Mutations in a minibinder against a pomegranate ARR22-like response regulator

The target was the two-component response regulator ARR22-like from Punica granatum.

Target sequence: MSNQGVATDGTSSKAGEVKISEESKSLQGGKKLSVLIVDDDQLIQMMHVALVKASGVDAEILIAENGEVAVDLCRSGKSFDLILMDKHMPIMDGVRATRELRKMGVKSMIIGVTACSMDYEVKPFIEAGLNECYQKPLDPEMTKSILAKLSKGN

Starting binder sequence: MRKWSFEQEIEKKDGFKILTMEASFETKKGFYSVRVSSKFPESVSDDEAKKILFGELYKALKKVQEKLKQ

Nothing was measured experimentally; all structures and binding effects are computational predictions.

1. F31D was flagged as a possible no-op for predicted affinity. Position 31, on the binder's third strand, had no lasting contact with the target as either phenylalanine or aspartate. The pose moved, but exchanging an aromatic ring for a negative charge apparently mattered little here. The starting design remained the current lead.

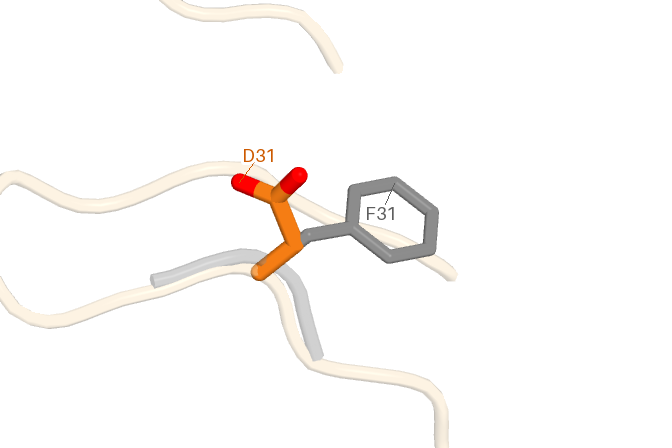
F31D, with the old binder laid onto the new pose and no target residue in range; close-ups show the old side chain gray, the new one orange and target residues blue. In every panel, a dashed line is a polar contact in that particular model; only those that persist from model to model count as bonds in the text.

2. Under A23H, the interface was predicted to become stronger. A23, on the binder's second strand, had made no stable contact. In a shifted pose, H23 lay against target M46 and V49 and hydrogen-bonded to the M46 backbone. Histidine probably suited the site because its ring could reach and cover nonpolar helix surface while also offering a polar nitrogen. This mutant became the current lead.

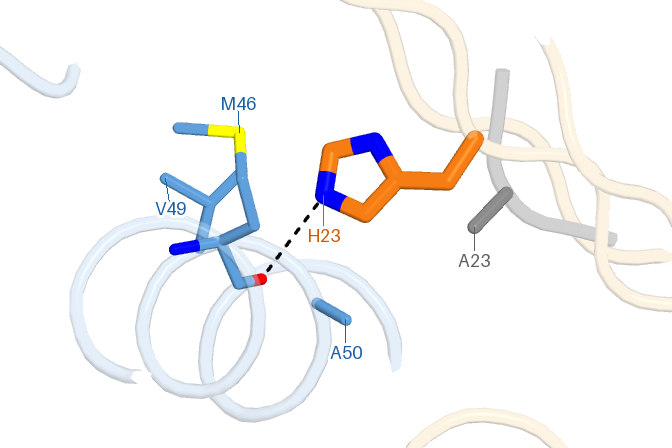
A23H with target M46, V49 and A50.

3. With K13E, the modelled hold on the target loosened. Neither residue at this first-strand position engaged the target consistently. The pose shifted and binder W4 picked up target I63, but the contacts did not explain the decline. The charge reversal was dropped.

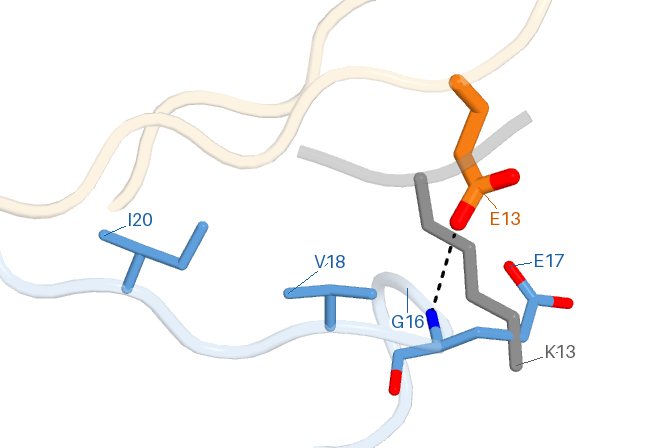
K13E with target G16, E17, V18 and I20.

4. Versus the current lead, the D46E/F54W/K63L mutant was predicted to be a much weaker binder. All three sites were on the binder's helix. D46 and K63 had no regular partners, whereas F54 had rested among target M47, A50, L51, A54 and P140. The mutant could not be placed reliably. A bulkier tryptophan might have crowded that hydrophobic patch, but its effect was not separable from the other two mutations. None was kept.

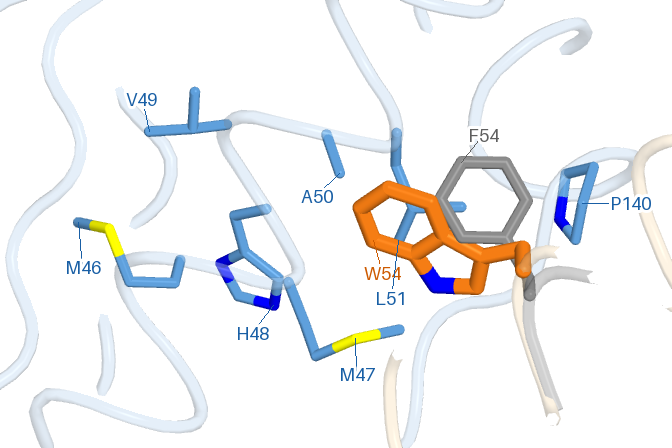
F54W laid onto the earlier pose, with target M46, M47, H48, V49, A50, L51 and P140.

5. Introduced together, S38A, K51R and E56Y were a large setback for predicted binding. Binder S38, on the third strand, and E56, on the helix, had no persistent target contact, and K51, also helical, only grazed target P140. No trustworthy pose emerged, and those sparse contacts gave no explanation. The current lead stood.

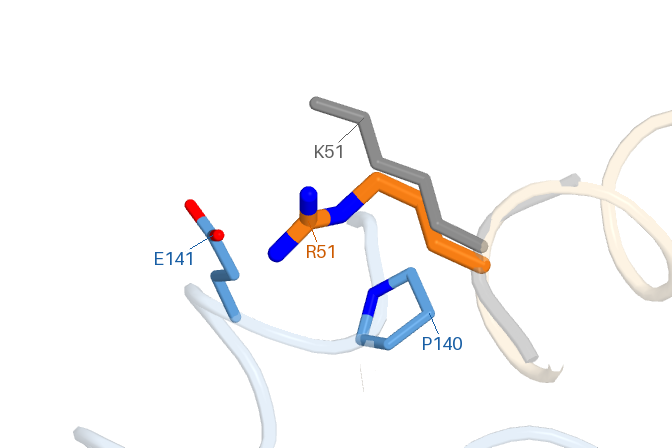
K51R laid onto the earlier pose, with target P140 and E141.

6. The modelled interface after L68F was plausibly less stable. Near the end of the binder's helix, leucine and phenylalanine each just brushed target Q42. The larger ring found no new partner and the pose moved, though the contacts left the loss unexplained. L68 was retained.

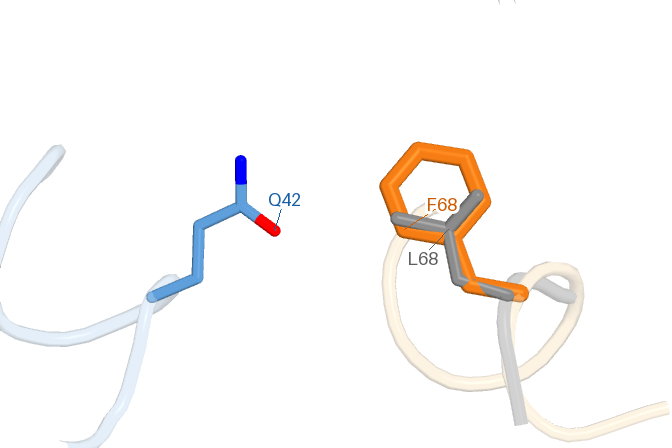
L68F, with the old binder laid onto the new pose and target Q42 drawn.

7. F54I was flagged for a possible large gain in predicted affinity. On the binder's helix, I54 kept phenylalanine's contacts with target A50, L51 and P140 and gave up M47 and A54. As the pose adjusted, binder Q8 gained a hydrogen bond to the backbone of target K53, while binder L57 left target M47 and binder L61 left target L43. The smaller, branched side chain may have let the binder settle better while still covering the hydrophobic patch. The A23H/F54I design became the current lead.

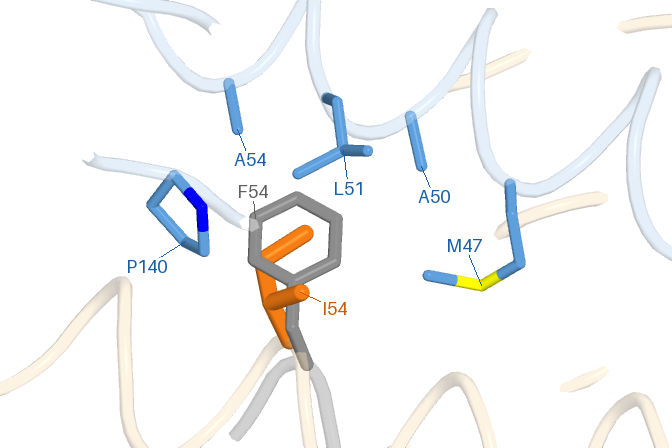
F54I with target M47, A50, L51, A54 and P140.

8. Under I54P, the interface was expected to become far weaker. Binder I54 had nestled against target A50, L51 and P140; with proline, no dependable pose was found. Proline lacks the backbone NH needed for helical hydrogen bonding and has little reach, so it probably disturbed both the binder's helix and its packing. I54 stayed.

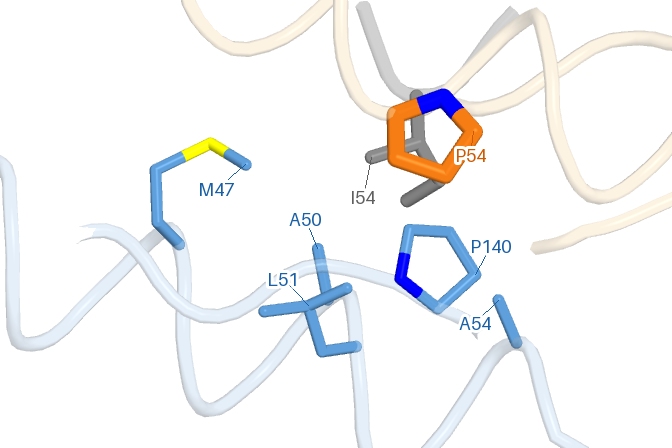
I54P laid onto the earlier pose, with target M47, A50, L51, A54 and P140.

9. With S37T, the computed hold on the target loosened sharply. This third-strand position had no sustained target contact before or after, although the pose shifted. The contacts did not account for so large an effect from one added methyl group. The mutation was discarded.

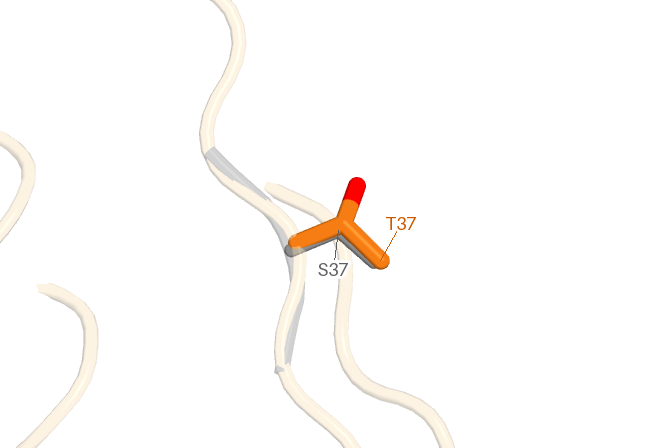
S37T, with the old binder laid onto the new pose and no target residue close enough to draw.

10. Versus the current lead, the M1Q/Q8E/Y58V mutant was probably a much weaker binder by prediction. Binder M1, at the N-terminus, had touched target I63. Q8, on the first strand, had leaned on target A54 and hydrogen-bonded to the K53 and A54 backbone, and helical Y58 had covered target L43 and M47. The mutant had no reliable pose. Glutamate cannot donate to backbone carbonyls as glutamine can, valine is much shorter than tyrosine, and glutamine is more polar than methionine. Any of these could have contributed, and all were dropped.

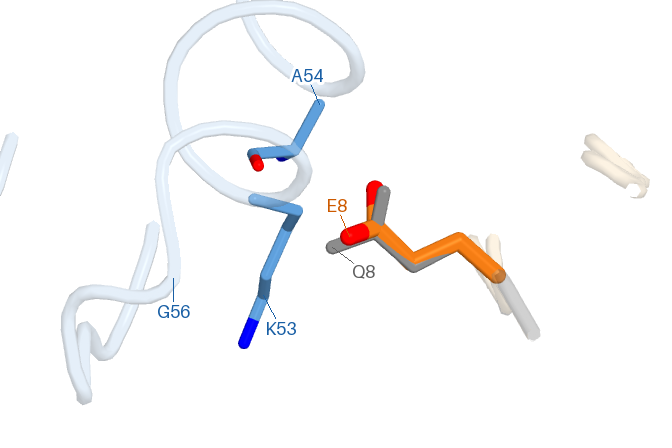
Q8E laid onto the earlier pose, with target K53, A54 and G56.

11. In combination, E26V, K51R and K62V were a major setback for modelled binding. Binder E26, on the second strand, had hydrogen-bonded to target Q42 through its backbone, while helical K51 and K62 had lain against target P140 and L43, respectively. The mutant's placement was uncertain. Valine may have lacked the reach of lysine's aliphatic stem at position 62. K51R had also appeared in mutant 5, but was isolated in neither. The current lead was unchanged.

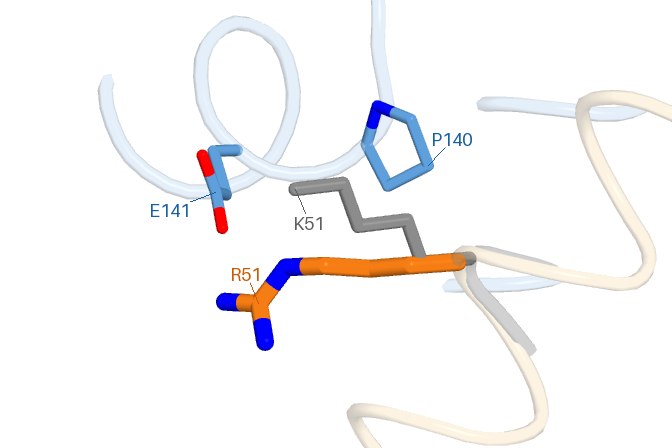
K51R laid onto the earlier pose, with target P140 and E141.

12. The predicted interface after R2E, F6I and T27L was plausibly far less stable. Binder loop residues R2 and T27 had only skimmed target Q42, with R2 also near target E65. F6, on the first strand, had spread across target A50, K53 and A54. No convincing pose resulted. Losing the flat ring was a reasonable suspect, as was placing a negative charge near E65, but the mutant did not distinguish them. It was set aside.

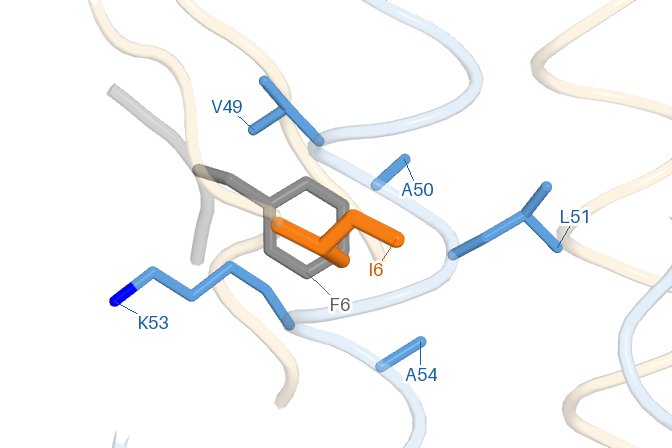
F6I laid onto the earlier pose, with target V49, A50, L51, K53 and A54.

13. H23V/I54W/Q65M was flagged for a possible large loss of predicted affinity. The binder adopted a different pose. On its second strand, V23 lost histidine's hydrogen bond and packing at target M46 and V49. On its helix, W54 retained target A50, L51 and P140 and added M47, while M65 met target M46 in place of glutamine's contact with L43 and hydrogen bond to D41. Lost polar anchors and extra bulk at 54 were both possible causes, with neither isolated. Nothing was carried forward.

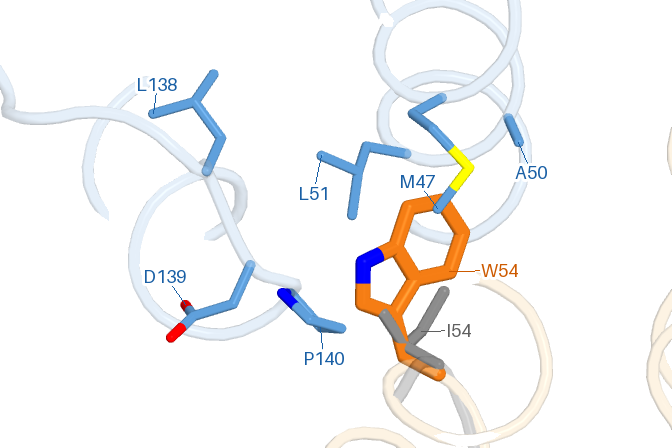
I54W, with the old binder laid onto the new pose and target M47, A50, L51, L138, D139 and P140 drawn.

14. Under W4T, the interface was computed to become weaker. On the binder's first strand, W4 had spanned target M46, V49, K53 and I61, whereas T4 reached only M46. The pose shifted, and binder L61 lost target M46 and M47. Threonine was probably too small to replace the broad indole surface, with consequences extending to the binder's helix. W4 was kept.

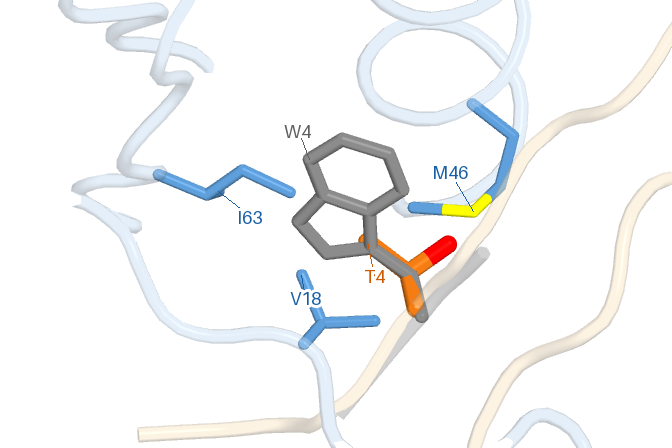
W4T, with the old binder laid onto the new pose and target V18, M46 and I63 drawn.

15. With F6L, the predicted hold on the target loosened greatly. The first-strand ring had covered target A50, K53 and A54, and the leucine mutant yielded no credible pose. Together with the F6I-containing mutant 12, this suggested that hydrophobicity alone was insufficient. A flat aromatic face may better fit the shallow surface formed by two alanines and a lysine stem. F6 was retained.

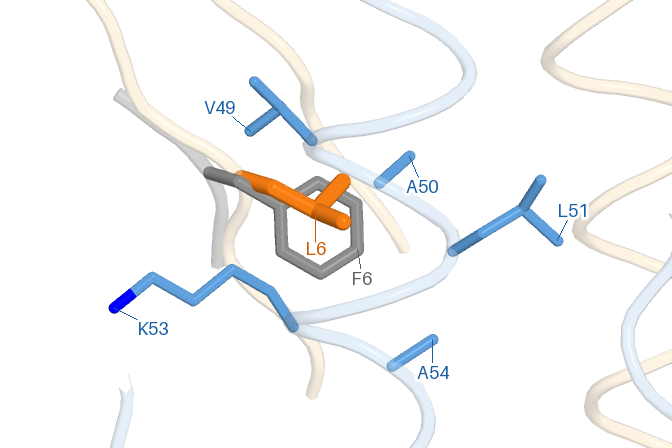
F6L laid onto the earlier pose, with target V49, A50, L51, K53 and A54.

16. Versus the current lead, the K50E mutant was probably a far weaker binder in the model. From the binder's helix, K50 had hydrogen-bonded to the backbone of target A54. E50 had no stable contact, and the binder took up another pose. A lysine amine can donate to an exposed carbonyl near a helix end, whereas glutamate would be repelled, which may explain the loss. K50 stayed.

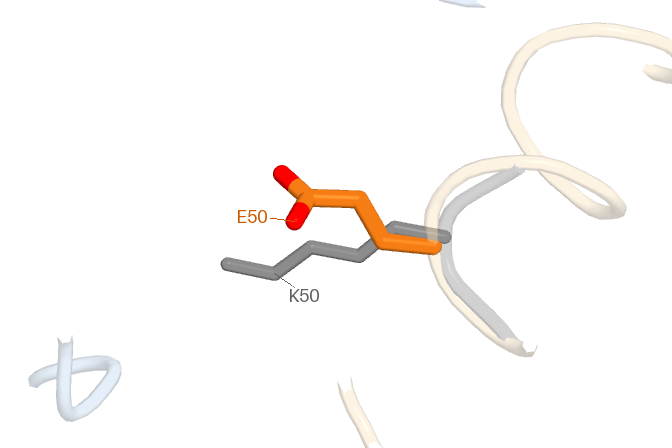
K50E, with the old binder laid onto the new pose and no target residue close enough to draw.

17. Introduced together, K28N, Y32R and R35M were an improvement for predicted binding. None of the original residues had consistently touched the target, nor did N28 in its binder loop. On the third strand, in a shifted pose, R32 lay against target D9 and M35 lightly touched target G5 and V6. Arginine's charge suits an aspartate neighbour, although no salt bridge was seen. Engaging the target's N-terminal segment may have helped, but no single mutation could be credited. This mutant became the current lead.

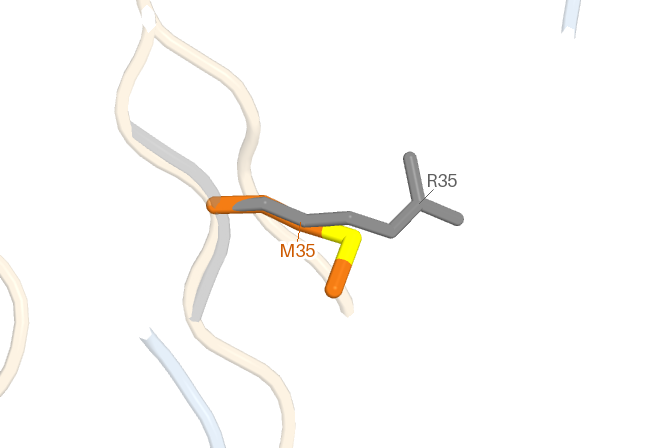
R35M, with the old binder laid onto the new pose and no target residue close enough to draw.

The best design overall was mutant 17, carrying A23H, K28N, Y32R, R35M and F54I. Its predicted binding was far better than that of the starting design, and its interface was modelled with confidence.

Final binder sequence: MRKWSFEQEIEKKDGFKILTMEHSFETNKGFRSVMVSSKFPESVSDDEAKKILIGELYKALKKVQEKLKQ

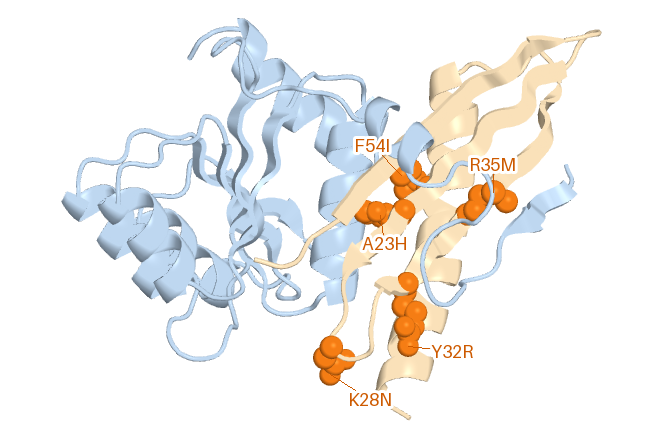
The final complex, with the target pale blue, the binder pale orange and side chains that differ from the start as orange spheres.

The predictions favored covering the target's helical face from L43 to A54 with side chains matched in shape. On the binder's strands, this meant large aromatics: W4 over target M46, V49, K53 and I61, and F6 over A50, K53 and A54. Binder H23 added packing and a backbone hydrogen bond at target M46, which binder F25 also touched. On the binder's helix, position 54 did best with a compact hydrophobe, isoleucine, against target A50, L51 and P140. Binder Y58, L61 and K62 together covered target L43, M46 and M47, although none was tested alone.

Around this core, the predictions favored hydrogen-bond donors facing the backbone of target A54, supplied by binder K50 and Q8, with the clearer evidence for K50. The final model also paired binder D47 with target K144 in a salt bridge, Q65 with target D41, and R2 and the E26 backbone with target Q42. Binder R32, S33 and V34 met target D9, T8 and A7, a loop segment whose separate contribution remained uncertain.

The predictions disfavored shrinking binder W4, replacing F6 with an aliphatic residue, proline at 54 and glutamate at 50. Tryptophan at 54 and arginine at 51 fared poorly too, but only in combinations. K13E, S37T and L68F also lowered predicted binding, so a position with little or no target contact was not necessarily free to change.